Mutating a minibinder against a Roadblock/LAMTOR2 domain

The surface covered by the binder consisted of an exposed β-strand edge, a neighbouring helix and the loop between them, with nonpolar side chains along the middle and charged ones at the margins. It belonged to a Roadblock/LAMTOR2 domain-containing protein from Chloracidobacterium.

Target sequence: MTFLELLEGILARVEGSVGIAIMGLDGLAIEQAQVPSKMELGERVALIATSHATLLRNTMRMSSDTGVGALSELTLMSDEFLLVVRLIGREYFIILALSPGGNLGRARFELRKAHLLLEREFV

Starting minibinder, 78 residues: MTPEEFVKEVGRQLKAAFPKARYIELSLEPGKASKSKPFQEPLVVPTPEGDLYLYPDGNFLYIPFDKETFEEVKREHQ

Modelled complex:
Amino acid sequence: MTFLELLEGILARVEGSVGIAIMGLDGLAIEQAQVPSKMELGERVALIATSHATLLRNTMRMSSDTGVGALSELTLMSDEFLLVVRLIGREYFIILALSPGGNLGRARFELRKAHLLLEREFV
Amino acid sequence: MTPEEFVKEVGRQLKAAFPKARYIELSLEPGKASKSKPFQEPLVVPTPEGDLYLYPDGNFLYIPFDKETFEEVKREHQ
């Protein structure tokens, strides 16, 4: 299974999904996909991820250093979109954007499942 | 850095980065320093913009951006 096939499958299974990317914490996209009818918002997912990769890295470092726990997932809810981010090891993450009525629980489930698959690829 | 300082600084950075968010949740894998559930109430860190919460039994940090969202998050943990 290719990275693209994985991401396209997630988009198909998660109601309300608009865009998804596998990113390095350095801000570089490894792979991305979007729902064609929602191209504009889907294209923003990678830009959002690139713009905030350093913030995710710093948050991950701070949480580990304080001993409160290791950052594994971030969920953001706004009136315009939902974001689910799942950390993959220490250097990568997967980010999925949904429309406001999207299925957040399914999104979290799909990203946790994808994390297990992707973890083997980034060893 | 203390857990209170972590919650405050992370909350500040995330609110600045996502000013239109209604709510942000961080999921944290359990730390090895935890005496599991030393308390039953969340760690609450007040800020000028609202309160931040770290729940001990879920290893979650909730960052509500308004009072309505705060009450909704609080209800989910009752």

The binder's first strand, Arg22 to Glu29, paired through backbone hydrogen bonds with target residues Ala70 to Met77. Its first helix lay against the target's Leu55, Thr59, Met62 and Val68. Each variant was made from, and compared with, the best design so far, called the parent sequence. All structures and binding outcomes here were computed, with no experimental measurement behind them.

1. The Y23R variant was predicted to bind far less strongly. In the binder's first strand, Tyr23 had hydrogen-bonded to the backbone of target Met77 and rested against that residue. With arginine, no reliable model of the complex emerged, so new contacts could not be assigned. An aromatic ring may have suited the nonpolar methionine better than a flexible, charged chain.

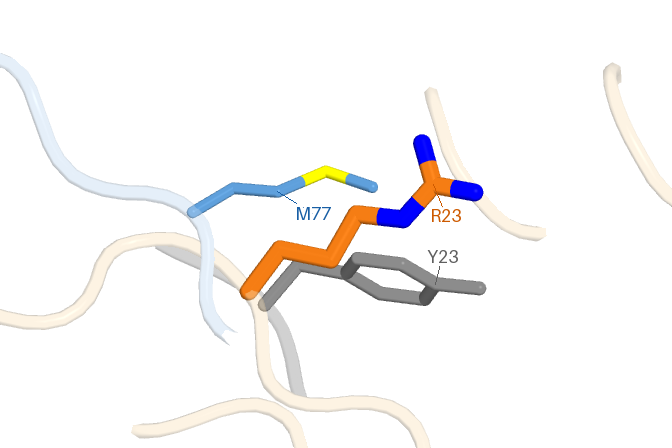
Y23R beside target Met77, with the old side chain in gray, the new one in orange and the target in blue. These views use one predicted model apiece and draw its polar contacts as dashes; the description keeps to bonds found in a majority of the models.

2. With E29R, the binder was expected to bind less tightly. At the end of the paired strand, Arg29 kept the backbone bond to target Ala70 but lost the glutamate's contact with target Ser72. Binder Arg22 and Leu54 also lost packing contacts. The charge reversal may have been unwelcome near the target's Arg86.

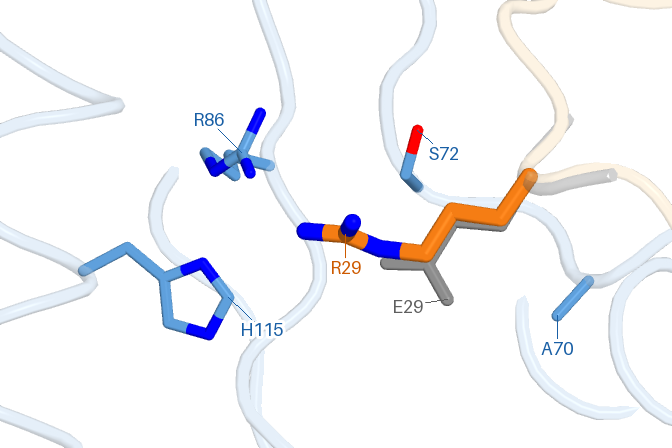
E29R with target Ala70, Ser72, Arg86 and His115.

3. Binding was modelled for F6I, which hurt it severely. Phe6, in the binder's first helix, had spread across target Met62, Ser63, Thr66 and Val68. The isoleucine variant could not be placed on the target with confidence. A shorter, branched side chain probably could not cover the patch as the ring had.

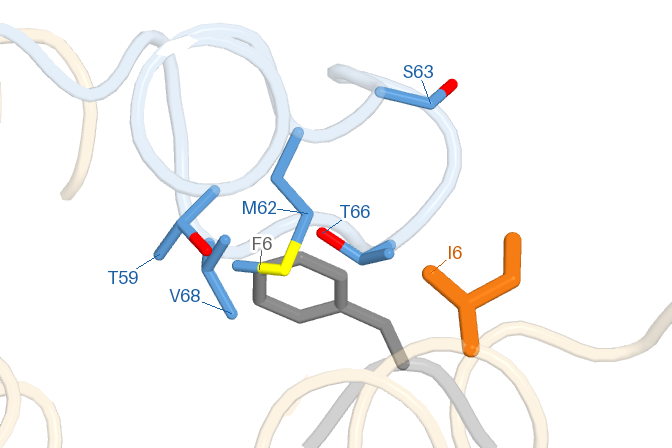
F6I with target Thr59, Met62, Ser63, Thr66 and Val68.

4. Together, the F18D, E25Q and S36F mutations compromised predicted affinity. In a binder loop, Asp18 still touched target His52 but lost the phenylalanine's contact with target Leu76. On the strand, Gln25 replaced a salt bridge to target Arg108 with a hydrogen bond, while Phe36, in another loop, newly reached target Val68. Putting a charge near leucine was a plausible cost, although no mutation could be singled out.

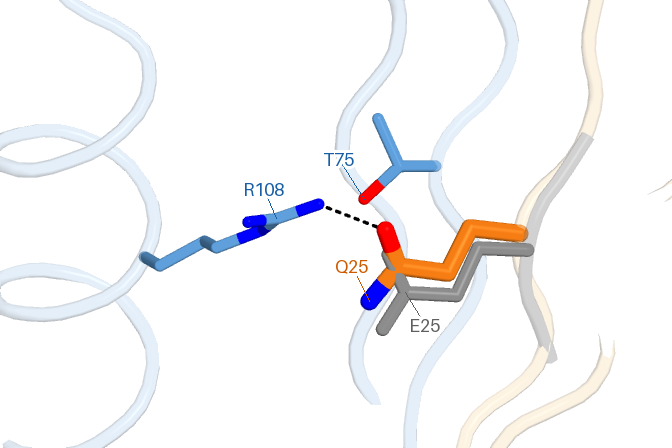
E25Q with target Thr75 and Arg108.

5. When L14Y, F18H and E25V were made, recognition of the target was predicted to improve. On the binder's first helix, Leu14 had touched only target Leu55, whereas Tyr14 also met target Leu74 and His52, hydrogen-bonding to the latter. Binder His18 kept target Leu76 but left His52, and Val25 kept the backbone bond to target Thr75 while giving up the salt bridge to target Arg108. Tyrosine's ring and hydroxyl seemed suited to this partly polar site, but the gain belonged to the set. All three mutations entered the parent sequence.

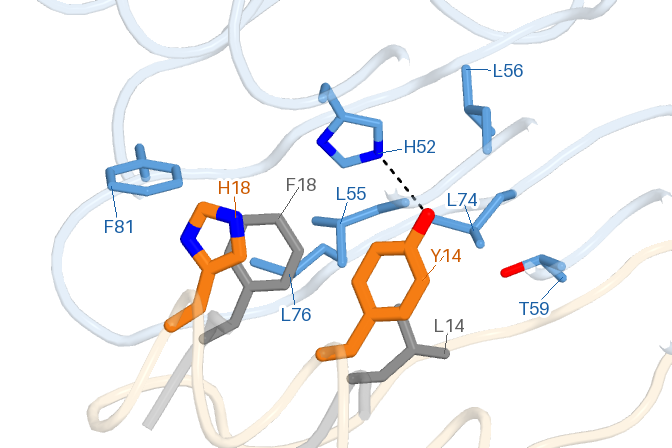
L14Y and F18H with target His52, Leu55, Leu74, Leu76 and Phe81.

6. The K37E variant was computed to bind less strongly. Neither lysine nor glutamate at this binder loop position made a lasting contact with the target, so the contacts did not explain the result.

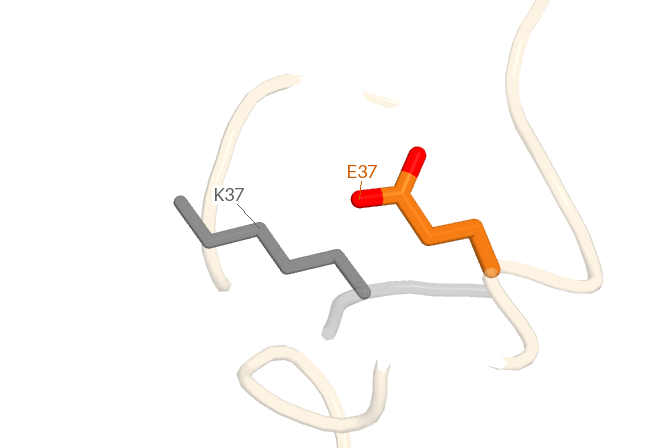
K37E, with no target residue close enough to be drawn.

7. With L26F, looser binding was expected. On the binder strand, Phe26 kept leucine's contacts with target Leu71 and Leu74 and added target Thr59. Although other contacts appeared, binder Phe6 lost that same threonine, and binder Tyr14 lost its hydrogen bond to target His52. The larger ring may have crowded the core and displaced the binder's helix.

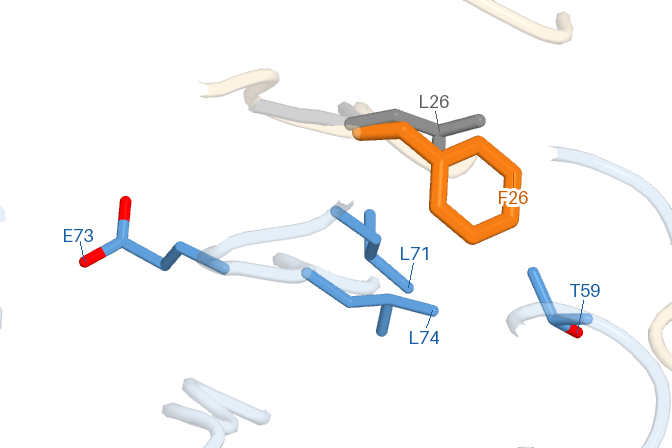
L26F with target Thr59, Leu71, Glu73 and Leu74.

8. Binding was computed for S27E, which helped it. On the binder strand, Glu27 preserved serine's backbone bonds to target Ser72 and Glu73 and added salt bridges to target Arg86 and Arg112. Attraction to the arginines apparently outweighed the nearby negative charge of target Glu73. The mutation was carried into the parent sequence.

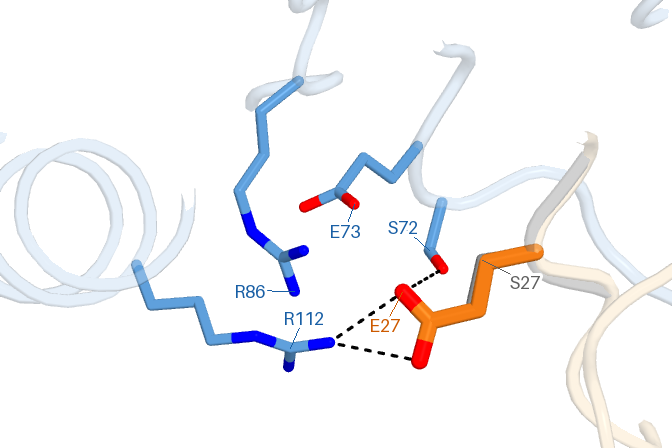
S27E with target Ser72, Glu73, Arg86 and Arg112.

9. The S36I, E72K and K74R mutations lowered predicted affinity. In the binder loop, Ile36 only grazed target Val68, where serine had made no lasting contact. Positions 72 and 74, in the binder's second helix, stayed clear of the target. Binder Pro3 lost its contact with target Thr66, but the cause could not be assigned to one mutation.

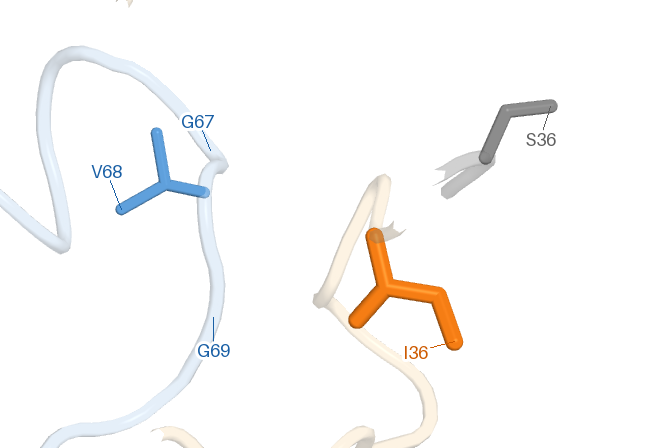
S36I with target Gly67, Val68 and Gly69.

10. Once V25E, E27L and H77R were introduced, modelled recognition deteriorated. Binder Glu25 recovered the salt bridge to target Arg108, while Leu27 kept the strand pairing but forfeited the bridges to target Arg86 and Arg112. Binder position 77, in the second helix, remained outside the interface. The exchange suggested that an acid was worth more at position 27 than at 25.

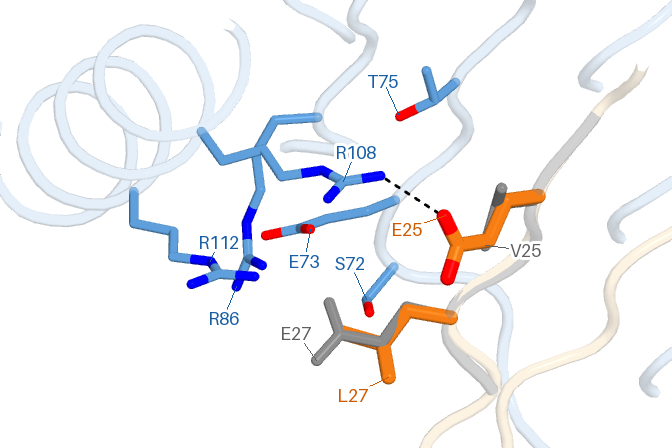
E27L and V25E with target Glu73, Thr75, Arg86, Arg108 and Arg112.

11. The Y14W variant was predicted to bind about as strongly as the parent sequence. Binder Trp14 traded tyrosine's hydrogen bond to target His52 for one to target Thr59 and extended its packing to target Leu56 and Leu76. Binder His18 took up hydrogen bonding to His52. The site seemed to accept either large aromatic residue, and Tyr14 was retained.

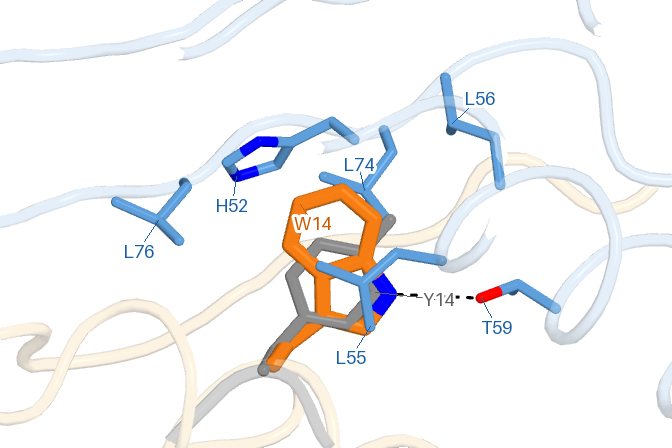
Y14W with target His52, Leu55, Leu56, Thr59, Leu74 and Leu76.

12. With K20S, E27D and K35D, the binder was expected to hold less tightly. Binder Asp27, one methylene shorter than glutamate, still reached target Arg112 but no longer Arg86. In the binder's loops, Ser20 lost lysine's salt bridge to target Glu80, and Asp35 lost a glancing contact with target Gly67. Either missing bridge could have contributed.

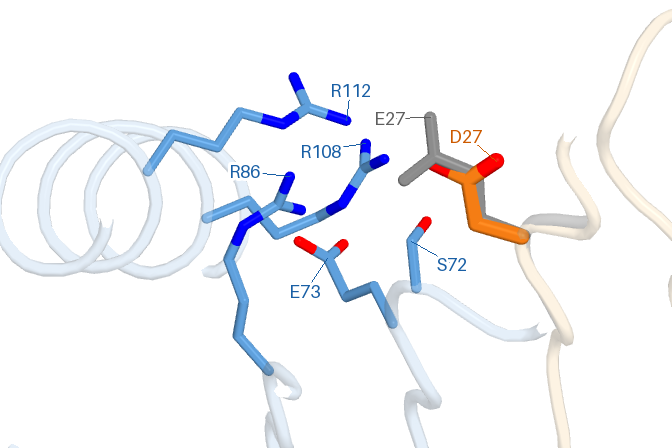
E27D with target Ser72, Glu73, Arg86, Arg108 and Arg112.

13. Binding was modelled for Y14R, Y23F and E29Q, which together weakened it. Binder Arg14 merely brushed target Leu55, giving up tyrosine's hold on target His52 and Leu74, and the start of the binder's helix lost contact with target Val68. Binder Phe23 and Gln29 reproduced their predecessors' contacts. Placing a charge among the target's leucines was therefore the likeliest cause, though it was not tested alone.

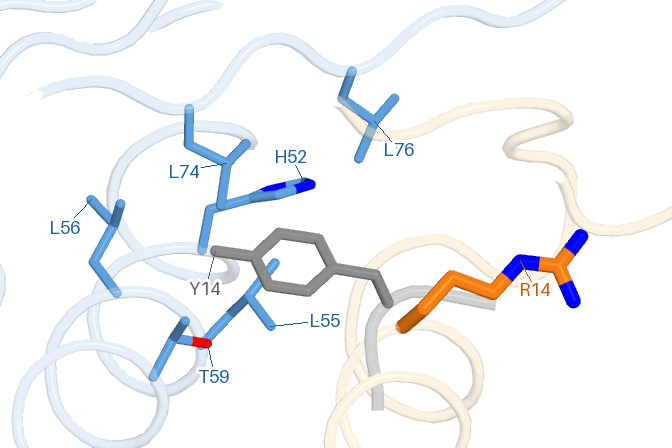
Y14R with target His52, Leu55, Leu56, Thr59, Leu74 and Leu76.

14. The Y62W mutation left predicted affinity essentially unchanged. Neither ring at this position in the binder's fourth strand engaged the target, consistent with a neutral exchange. The parent sequence kept Tyr62.

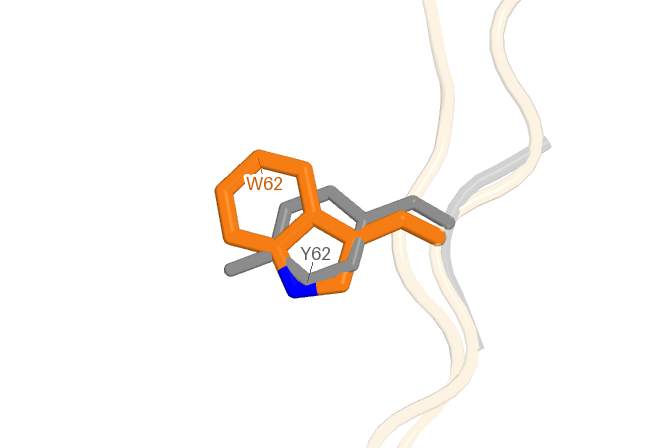
Y62W, with no target residue near enough to appear.

15. When F6Y, A21I and V25L were made, recognition was predicted to decline. Binder Tyr6 covered most of the phenylalanine's patch but lost target Thr59. In the binder loop, Ile21 touched target Leu76 as alanine had, and on the strand Leu25 added packing against target Thr75. Elsewhere, binder Ile24 and Phe60 parted from target Leu76 and Arg108, respectively. The added bulk may have disturbed the fit, with each mutation's share unknown.

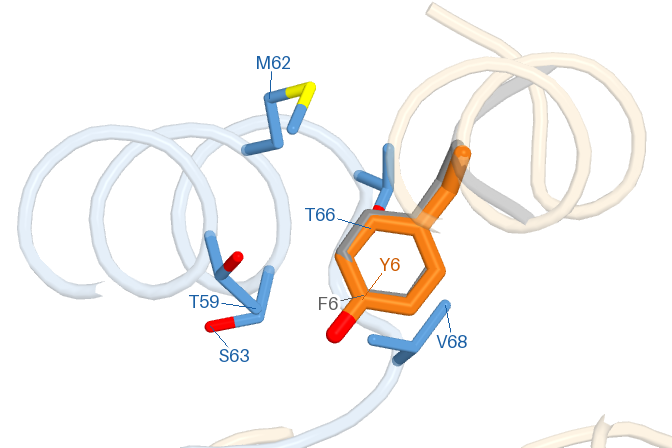
F6Y with target Thr59, Met62, Ser63, Thr66 and Val68.

16. The S36I variant was computed to bind less strongly. Binder Ile36 again only skimmed target Val68, while binder Pro3 and His18 lost target Thr66 and Phe81, respectively. Binder Glu27 gained a salt bridge to target Arg108 but lost a hydrogen bond to target Ser72. The loop mutation may have shifted the binder's seating, and it could have sufficed for the outcome of variant 9.

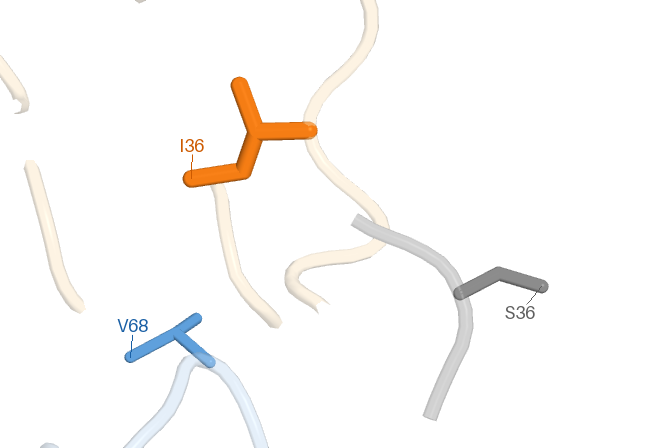
S36I beside target Val68, with the old binder laid onto the new pose.

17. With H18F, V25E and E27L, the binder was expected to bind much less tightly. Binder Phe18 kept histidine's contacts with target Ile48, Leu76 and Phe81 and added target His52, Leu55 and Leu83. As in variant 10, the strand gained the bridge to target Arg108 and lost those to Arg86 and Arg112. Broader packing did not rescue that exchange, and the steeper fall hinted that phenylalanine fitted poorly alongside binder Tyr14.

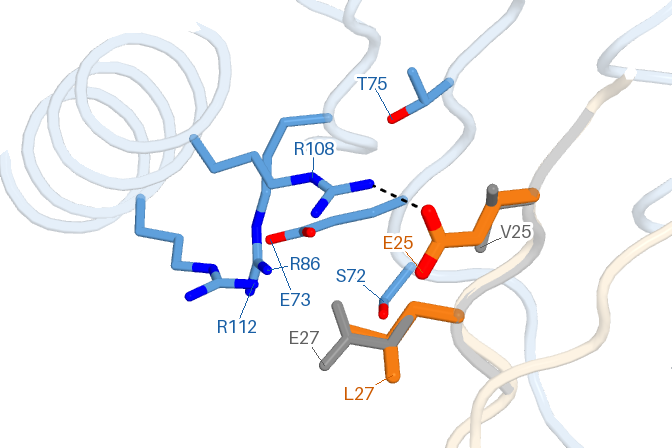
E27L and V25E with target Ser72, Glu73, Thr75, Arg86, Arg108 and Arg112.

18. The E27W mutation sharply compromised predicted affinity. Binder Trp27 maintained the backbone pairing and lay against target Glu73 and Arg108, but the salt bridges to target Arg86 and Arg112 were gone. Binder His18, Lys20 and Phe60 lost contacts as well. This single change supported the importance of the acid at position 27, although tryptophan's bulk may have added to the cost.

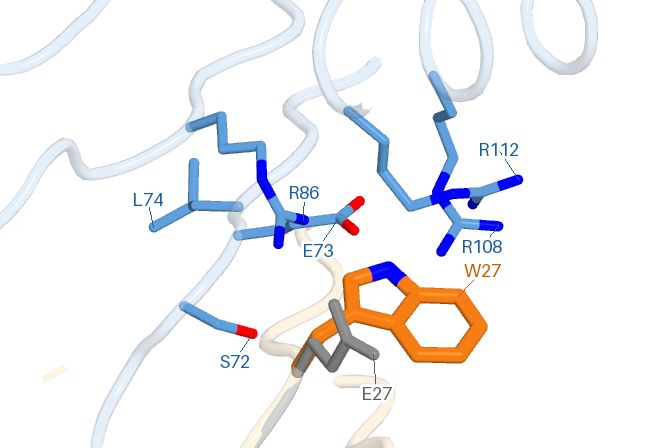
E27W with target Ser72, Glu73, Leu74, Arg86, Arg108 and Arg112.

19. With V73I in place, recognition was predicted to continue much as before. Both valine and isoleucine sat in the binder's second helix without any lasting target contact, and this conservative mutation was not carried forward.

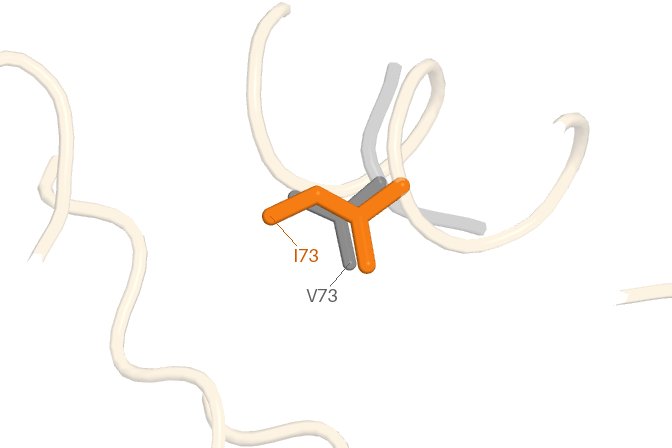
V73I, with no target residue within drawing range.

The best design was variant 8, which carried L14Y, F18H, E25V and S27E. It was predicted to bind far better than the starting design, and its interface was modelled with confidence.

Final sequence: MTPEEFVKEVGRQYKAAHPKARYIVLELEPGKASKSKPFQEPLVVPTPEGDLYLYPDGNFLYIPFDKETFEEVKREHQ

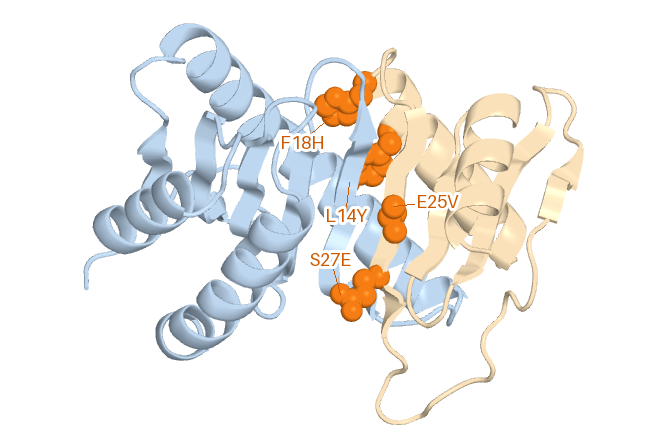
The final complex, with the target in pale blue, the binder in pale orange and the side chains that differ from the start as orange spheres.

The predictions favored a binder strand paired along target Ala70 to Met77, with glutamate at binder position 27 reaching target Arg86 and Arg112. This was the only gain traced to a single mutation, and both charge and length appeared to matter. On the same strand, they favored leucine at 26 against target Leu71 and Leu74, an aromatic ring at 23 against target Met77, and glutamate over arginine at 29. On the binder's first helix, they favored phenylalanine at 6 over the patch around target Met62, and tyrosine or tryptophan at 14 among target His52, Leu55 and Leu74. Binder His18 and Val25 accompanied a gain but were never tested alone.

The changes to avoid, by the same predictions, were arginine at binder positions 23 and 29, isoleucine at 6 and 36, phenylalanine at 26, glutamate at 37, and replacement of Glu27, with arginine at 14 probably unfavorable too. Larger side chains often added contacts without improving predicted binding, so the preferred residue was one that matched its site in size and charge while leaving its neighbours' contacts intact.